User: The target is cytochrome c oxidase subunit 6B2-like from Syrphini, possibly just one domain: MPKKKEPVEIKLGSVPKDPRFPSQNQTRYCYESYCDYFRCMKKLEVGQDQESCNYFKKAFTVMCPNDWISKWNDQREAGTFPGRI

The starting binder is an antibody Fv: VH: EVQLVESGGGLVQPGGSLRLSCVASGLLSPFARESWVRQAPGKGLEWVSAINLVLDRIYYSDSVKGRFTISRDSSMNTLYLQMDSLRVEDTAVYFCARQEANPDDIFSFVPTPINYWGQGTLVTVSS VL: QSVVTQPPSVSAAPGQKVTISCSGGSFGDPRIRVSWYQQLPGTAPKLLIYDNSKRPSGIPDRFSGSKSGTSATLDITGLQTGDEADYYCGTYDVSRKAVVFGGGTKLTVL

This is the structural model for those sequences.
């Protein structure tokens, strides 16, 4: 029975590169990709295709440990998430 | 104007199954939670289950965990509640409910109120 | 788990004011917001008050809400026979990720 996703070995070729974040700063890239996905979603108009935001979703899903994502989602539902989106 | 229409209620024996549907129409925000809330005859409101459409998270009350399954068809804007192993105490009017986030608050996810309610569909569990 | 408590019933004469209370341990947290719902006989609930004190469009200003300490109140002035209904307060339980309702208050207008 799976308990949680094992730590992901992040490979630069497995997600689209973002020139704003050097490859050496993977933790920051993980966090910023998480925030950027929801910022992207916030900008969508009713009926607009969400696929333009999937770039960021793929990035943070690959780059971030599942328990970090889960904690951030919990914080957002509680209103205690520290990031500005 | 958002409208919610439930269907699928009826009479069923204990241990039976029933599937409720709720079709949402109108100008729907993608930043929403969709819920089932029930009310047993002569009793108050009891939250049953919800799906957070932004985070893809599903929650159940302890009274229904393991027996009820919430799901959604995004293409048809339809929320479902699959009810298995029904008991007499599940007898209630089941309301579809929708909470839409204020655009200024959408990522704090501190819940907004239940903005929209359906008319309810009656489930009677009786031998 | 959160417990939200309401009196089972209140009554007052037409034209008078009534106050319906709602108590919750978590209400002292300013991030916790209270909503009120009106359920007329035989109908679905309707949102009456949100964010402690705000009225949705279409709700007259004789309905007002407030929250202070561990208590929230719904005030209804100028009572009409059409206000006879069940009133529920509701709030969000952060640890359970769930809406919690009070037990409801039956308003009788006599």
């Amino acid at each position: 029975m799976p308990k949680k996703k094992e730590p992901v070995e992040i490979k630069l070729g497995s997600v689209p590169k973002d020139p704003r974040f050097p490859s050496q700063n993977q933790t920051r890239y993980c966090y910023e990709s998480y925030c950027d996905y929801f910022r992207c979603m916030k900008k969508l108009e009713v009926g607009q295709d969400q696929e333009s935001c999937n770039y960021f979703k793929k990035a943070f899903t690959v780059m971030c440990p599942n328990d970090w994502i889960s904690k951030w989602n919990d914080q957002r539902e509680a209103g205690t998430f520290p990031g500005r989106i | 104007e958002v409208q919610l229409v439930e269907s699928g209620g009826g009479l069923v024996q204990p241990g039976g199954s029933l599937r409720l549907s709720c079709v949402a129409s109108g100008l729907l925000s993608p930043f929403a939670r969709e819920s089932w809330v029930r009310q047993a005859p002569g009793k108050g409101l009891e939250w049953v289950s919800a799906i957070n459409l932004v985070l893809d998270r599903i929650y159940y009350s302890d009274s229904v965990k393991g027996r009820f399954t919430i799901s959604r068809d995004s293409s048809m804007n339809t929320l479902y509640l699959q009810m298995d192993s029904l008991r007499v105490e599940d007898t209630a009017v089941y309301f579809c409910a929708r909470q839409e986030a204020n655009p200024d608050d959408i990522f704090s996810f501190v819940p907004t109120p239940i903005n929209y309610w359906g008319q309810g569909t009656l489930v009677t569990v009786s031998s | 788990q959160s417990v939200v408590t309401q009196p089972p019933s209140v009554s007052a004469a037409p034209g008078q004011k009534v106050t319906i209370s709602c108590s919750g341990g978590s209400f002292g947290d300013p991030r916790i917001r209270v909503s009120w719902y009106q359920q007329l006989p035989g109908t679905a609930p309707k949102l009456l008050i949100y964010d402690n004190s705000k009225r949705p469009s279409g709700i007259p200003d004789r309905f007002s809400g407030s929250k202070s300490g561990t208590s929230a109140t719904l005030d209804i002035t100028g009572l009409q026979t059409g206000d006879e209904a069940d009133y529920y307060c509701g709030t969000y339980d952060v640890s359970r990720k769930a809406v919690v309702f009070g037990g409801g208050t039956k308003l009788t207008v006599l």

How does it sit?

Model: The model cannot place it with confidence. All structures and outcomes here are computed, so they are plausible but untested. H: and L: mark the binder's heavy and light chains, each numbered sequentially; unprefixed residues are the target's. Each variant is compared with the template, the best design so far.

User: What does H:p.Asn52Arg do in CDR-H2?

Model: It scores below the template and is dropped. Neither design has a reliable pose, so no contact explains why.

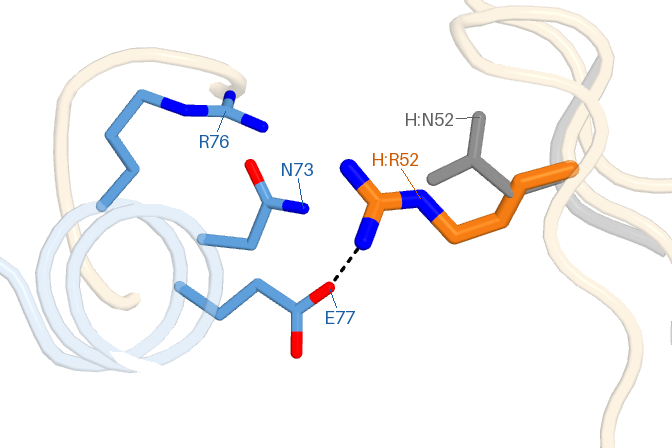
H:p.Asn52Arg overlaid near Asn73, Arg76 and Glu77, with the old side chain gray, the new one orange and target residues blue. Only one of the repeated predictions is pictured each time, with dashes for its possible hydrogen bonds; the discussion ignores those that don't recur across predictions.

User: And H:p.Ser108Ala, in CDR-H3?

Model: The score is essentially unchanged. Alanine removes the hydroxyl and finds no lasting contact.

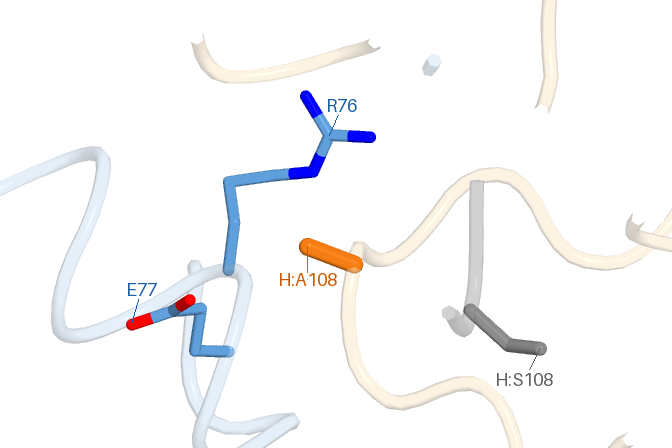
H:p.Ser108Ala overlaid near Arg76 and Glu77.

User: What about H:p.Leu27Val in CDR-H1?

Model: It scores level with the template. The shorter side chain leaves the pose unresolved, so the starting design stays.

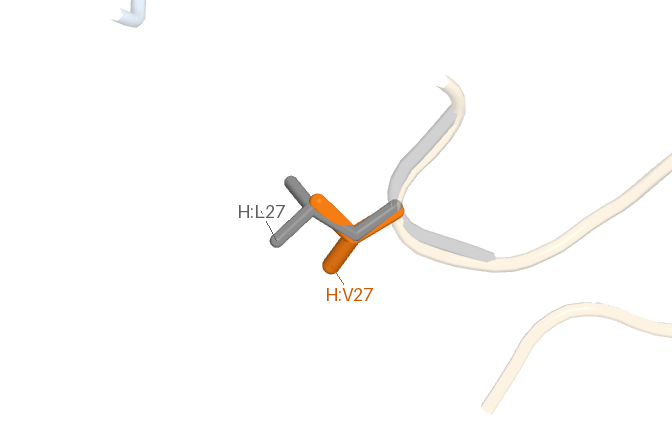
H:p.Leu27Val overlaid, with no target residue close enough to show.

User: How does H:p.Ser108Gln fare?

Model: The modelled interaction gets stronger, and this becomes the template. Where serine had no defined placement, H:Gln108 lies against Gly79 and Phe81 and hydrogen-bonds to the backbone of Thr80 and Phe81. Its longer reach and amide group probably suit this loop's exposed backbone.

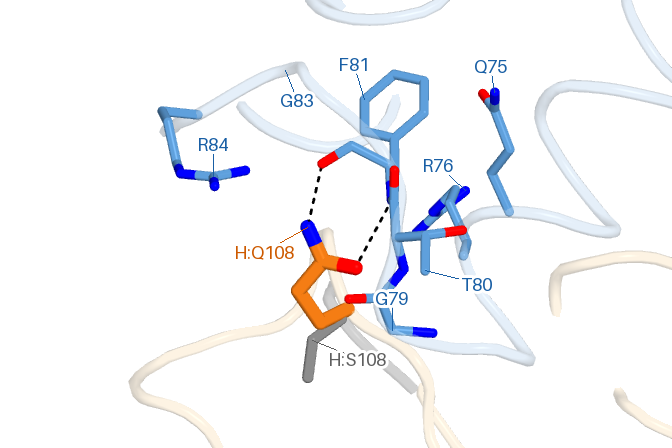
H:p.Ser108Gln beside Gly79, Thr80 and Phe81.

User: What happens with H:p.Pro111Arg, also in CDR-H3?

Model: It is expected to reduce affinity and is discarded. Neither residue holds a target contact, but H:Phe109 loses its backbone hydrogen bond with Arg76. Proline may help indirectly by shaping the binder's loop.

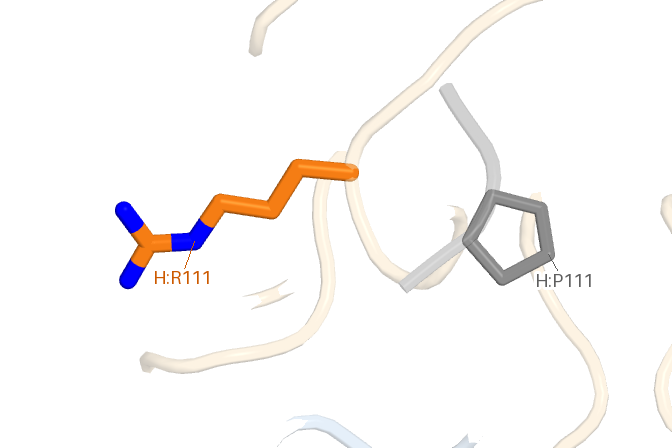
H:p.Pro111Arg overlaid, with no target residue within drawing range.

User: And H:p.Val54Pro in CDR-H2?

Model: It scores above the template and replaces it. Valine touched only Phe38, whereas proline nestles against Tyr37, Phe38 and Met41 on a target helix. H:Leu55 shifts from Asn73 and Glu77 to Tyr37 and Phe60, better partners for a hydrophobic side chain. That apparently outweighs the loss of H:Asp56's salt bridge with Lys57.

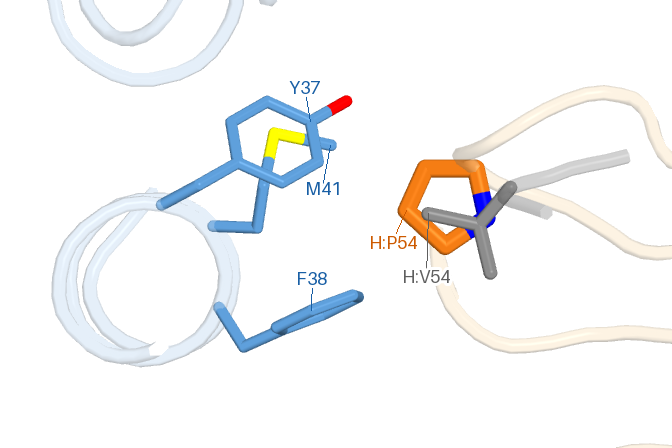
H:p.Val54Pro with Tyr37, Phe38 and Met41.

User: What does H:p.Arg57Gly do in the same loop?

Model: This is expected to be a much weaker binder, so the template stays. Arginine rested on Asn73 and formed salt bridges with Asp74 and Glu77; glycine keeps none of this. L:Tyr92 gains a hydrogen bond to Glu77, but that seems a poor substitute for a positive charge against this acidic patch.

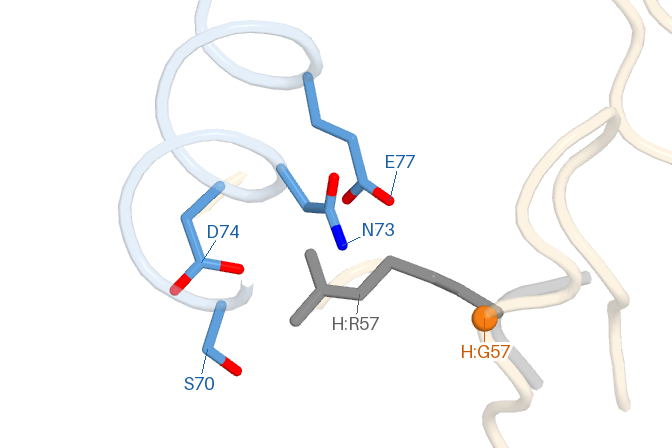
H:p.Arg57Gly near Asn73, Asp74 and Glu77.

User: How about H:p.Gln108Arg?

Model: Predicted affinity hardly moves, and glutamine stays. Arginine retains the Gly79 contact and the hydrogen bond to Phe81's backbone, but loses the bond to Thr80 and brings positive charge near Arg84. H:Phe107 also loses its backbone hydrogen bond to Arg76. These changes appear tolerable.

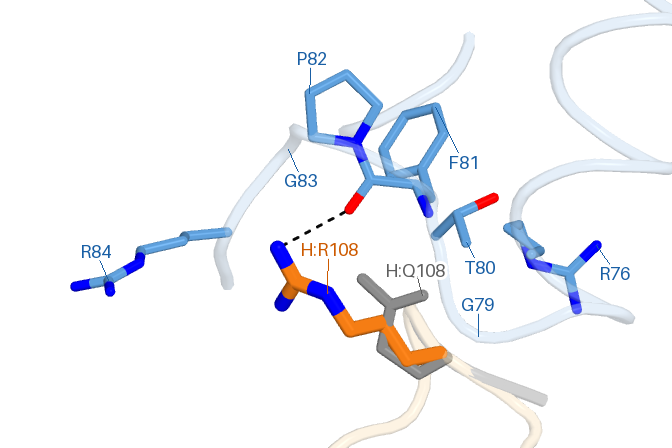
H:p.Gln108Arg near Gly79, Phe81 and Arg84.

User: And H:p.Asn52Tyr?

Model: It scores about the same and is not adopted. Asparagine's hydrogen bond to Glu77 gives way to tyrosine resting against that residue, and H:Arg57 also gains packing there. The exchange looks even.

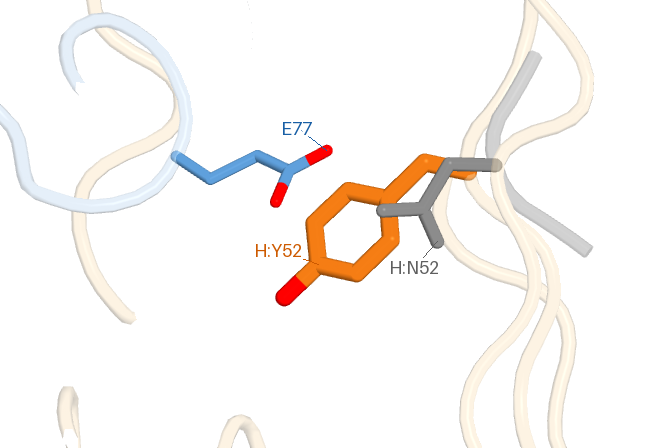
H:p.Asn52Tyr beside Glu77.

User: What does H:p.Gln108Ser do on this template?

Model: It is expected neither to help nor to hurt, so glutamine remains. Serine still touches Gly79, but loses the Phe81 packing and both hydrogen bonds, while H:Phe107's bond to Arg76 disappears. Glutamine may matter less now that H:Pro54 helps seat the binder.

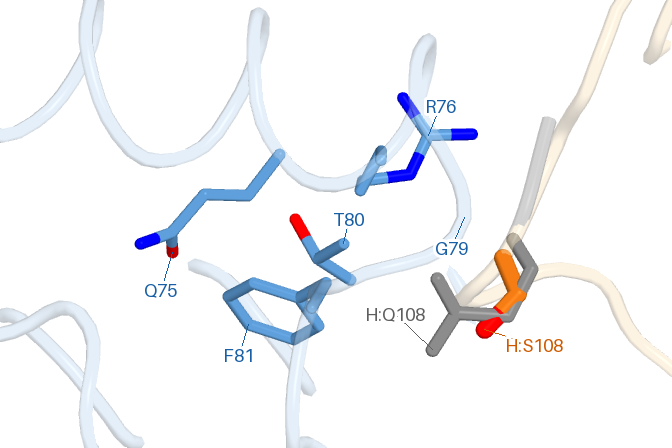
H:p.Gln108Ser near Gly79, Thr80 and Phe81.

User: What about H:p.Leu28Thr/p.Pro30Leu/p.Phe109Ser, spanning CDR-H1 and CDR-H3?

Model: Together they are expected to enhance affinity, and all three enter the template. H:Leu30 extends proline's Met41 contact to Leu44 and Val46, covering more hydrophobic surface. H:Thr28 grazes Val46, where leucine had no stable contact. H:Ser109 only brushes Arg76 and Glu77, and the backbone hydrogen bonds from H:Ile106, H:Phe107 and H:Phe109 to Arg76 vanish, as does H:Phe107's contact with Arg39. Meanwhile H:Asn52 and H:Arg57 settle against Glu77, and L:Tyr92 against Ala78. The wider hydrophobic coverage is a plausible cause, but no single edit can be credited.

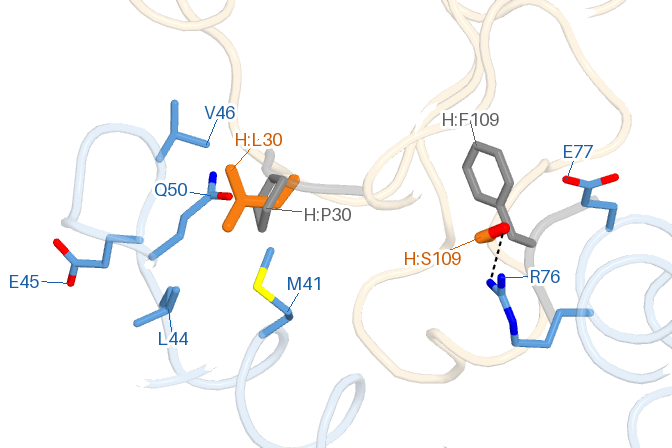
H:p.Pro30Leu/p.Phe109Ser with Met41, Leu44, Val46, Arg76 and Glu77.

User: And H:p.Thr28Asp/p.Pro54Ile/p.Ile106Leu, across all three heavy-chain CDRs?

Model: The modelled interaction gets far weaker, and the set is rejected. H:Asp28 still grazes Val46. H:Leu106 rests on Lys42, which isoleucine only brushed, and its backbone hydrogen-bonds to Arg76. H:Ile54, however, keeps only Phe38 of proline's partners. H:Leu55 returns to Asn73 and Glu77, and H:Asp56 regains Lys57, while H:Leu27 loses Val46 and H:Leu30 loses Leu44 and Val46. This resembles the arrangement with H:Val54, making that position a suspect, though the edits are not separated.

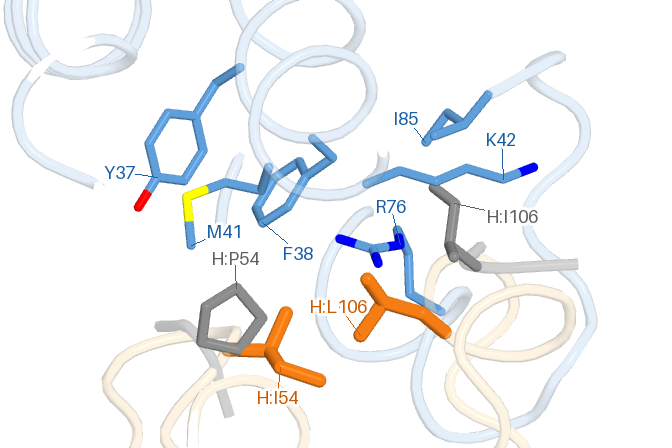
H:p.Pro54Ile/p.Ile106Leu with Tyr37, Phe38, Met41, Lys42 and Arg76.

User: What does L:p.Arg96Phe do in CDR-L3?

Model: The score holds steady, and the template is kept. Neither side chain engages the target consistently, and H:Pro111 simply takes over the Ala78 contact from L:Tyr92.

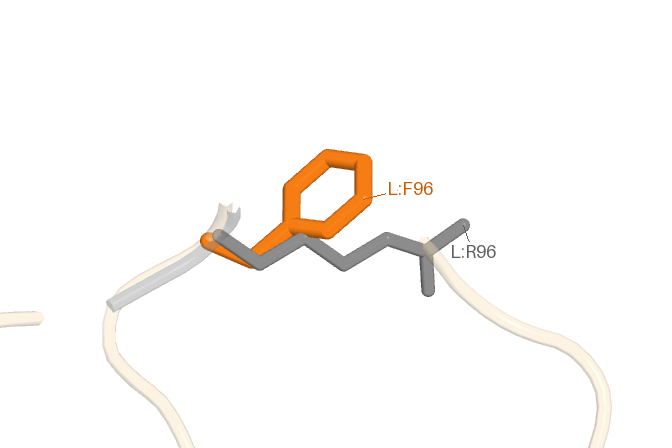
L:p.Arg96Phe, with no target residue near enough to appear.

User: How does H:p.Leu55Pro fare in CDR-H2?

Model: It scores far below the template and is dropped. Leucine reached Tyr37, Phe38, Lys57 and Phe60; proline touches just Phe38 and Asn73. H:Pro54 gains a backbone hydrogen bond to Arg76, but H:Arg57's packing on Glu77 and L:Tyr92's on Ala78 are lost. Proline is probably too short to fill leucine's place, and may also distort the loop.

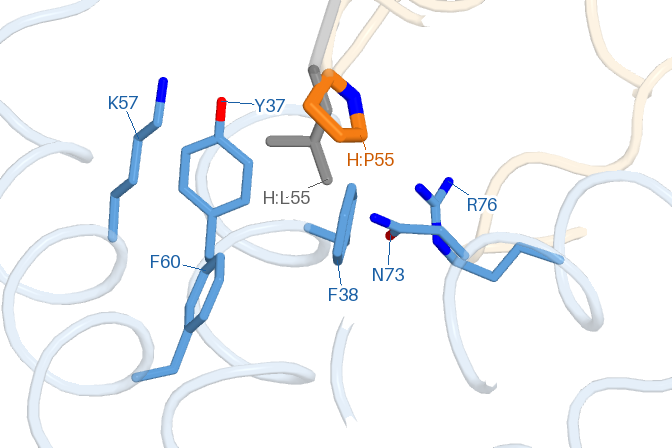
H:p.Leu55Pro among Tyr37, Phe38, Lys57, Phe60 and Asn73.

User: And H:p.Leu55Gly?

Model: It is expected to hurt greatly, so leucine stays. With no side chain for that largely aromatic site, the binder no longer has a dependable pose. Both substitutions suggest that leucine's hydrophobic bulk acts as an anchor.

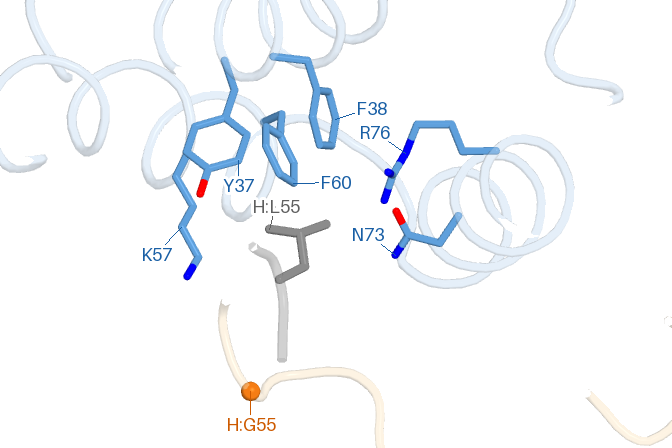
H:p.Leu55Gly laid onto the template's pose, near Tyr37, Phe38, Lys57 and Phe60.

User: What about H:p.Ile106Leu alone?

Model: Predicted affinity is about the same, and isoleucine remains. Its glancing contacts with Lys42 and Ile85 give way to a backbone-to-backbone hydrogen bond with Ile85. The earlier triple's large drop therefore more likely came from its other edits.

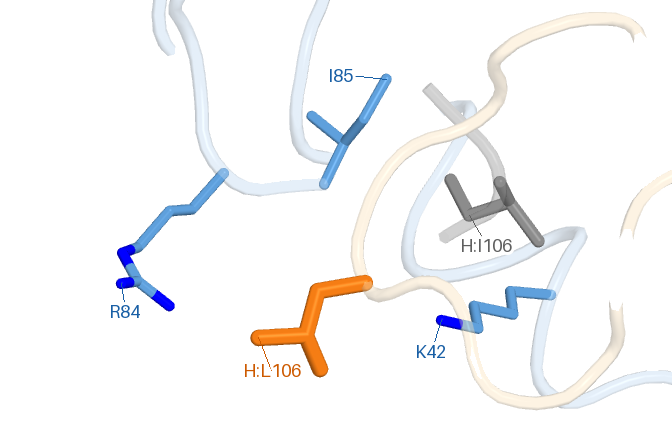
H:p.Ile106Leu overlaid near Lys42, Arg84 and Ile85.

User: What happens with H:p.Pro54Leu?

Model: The model expects a much weaker binder, and proline is retained. Leucine keeps Phe38 but loses Tyr37 and Met41, and H:Leu55 again moves toward Asn73 and Glu77. H:Arg57 gains a hydrogen bond to Ser70's backbone, but H:Leu27 loses Val46 and H:Phe31 loses Phe38 and Lys42. Valine, isoleucine and leucine all miss the same partners, so proline's compact ring and constrained backbone probably matter more than hydrophobicity alone.

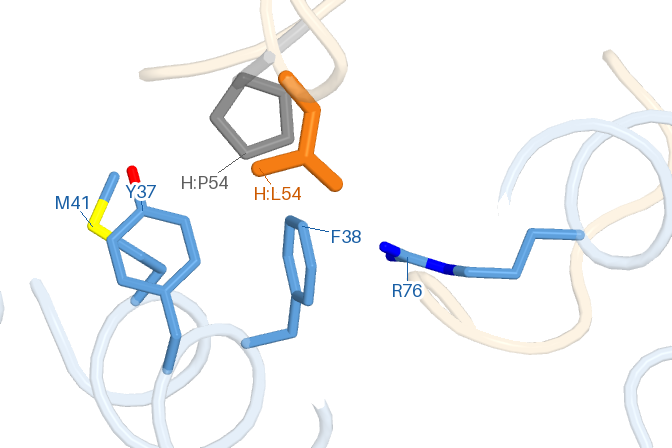
H:p.Pro54Leu with Tyr37, Phe38 and Met41.

User: And H:p.Ile106Ala?

Model: It scores on a par with the template and is not taken up. Alanine still brushes Lys42 and loses only a faint touch on Ile85, suggesting that bulk contributes little here.

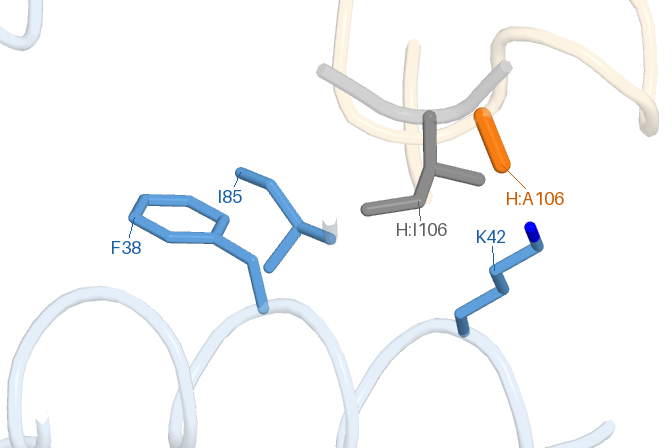
H:p.Ile106Ala near Phe38, Lys42 and Ile85.

User: Which design is best overall?

Model: The one carrying H:p.Leu28Thr/p.Pro30Leu/p.Val54Pro/p.Ser108Gln/p.Phe109Ser: VH: EVQLVESGGGLVQPGGSLRLSCVASGLTSLFARESWVRQAPGKGLEWVSAINLPLDRIYYSDSVKGRFTISRDSSMNTLYLQMDSLRVEDTAVYFCARQEANPDDIFQSVPTPINYWGQGTLVTVSS VL: QSVVTQPPSVSAAPGQKVTISCSGGSFGDPRIRVSWYQQLPGTAPKLLIYDNSKRPSGIPDRFSGSKSGTSATLDITGLQTGDEADYYCGTYDVSRKAVVFGGGTKLTVL

It scores far above the starting design, with a moderately confident predicted interface.

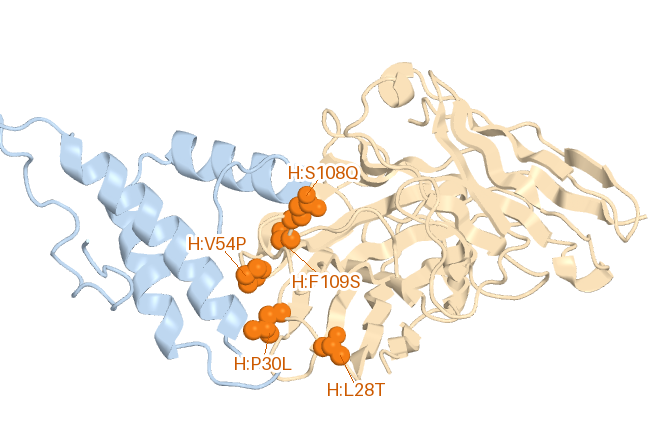
The final complex, with the target pale blue, the binder pale orange and side chains that differ from the start as orange spheres.

User: What does this target want from a binder?

Model: The predictions favor covering its hydrophobic surface and complementing its acidic patch, chiefly through CDR-H2. That means rigid H:Pro54 against Tyr37, Phe38 and Met41, bulky hydrophobic H:Leu55 against Tyr37, Phe38, Lys57 and Phe60, and positive H:Arg57 pairing with Asp74 and Glu77. H:Asn52 and H:Tyr59 add hydrogen bonds to Glu77, and L:Lys97 a salt bridge to Asp74.

In CDR-H1, hydrophobic H:Leu27, H:Leu30 and H:Phe31 extend the coverage from Phe38 to Val46, though their individual contributions are unresolved. In CDR-H3, H:Phe107 rests on Phe81 and Arg84, while H:Gln108 hydrogen-bonds to Gly79's backbone. Once the binder is seated, H:108 accepts other polar residues, and H:106 and L:96 also tolerate the substitutions tried.

The predictions argue most strongly against swapping H:Pro54 for a branched side chain, shrinking H:Leu55 or stripping away H:Arg57's charged side chain. Arginine at H:52 or H:111 was also unfavorable in the earlier templates where it was tried.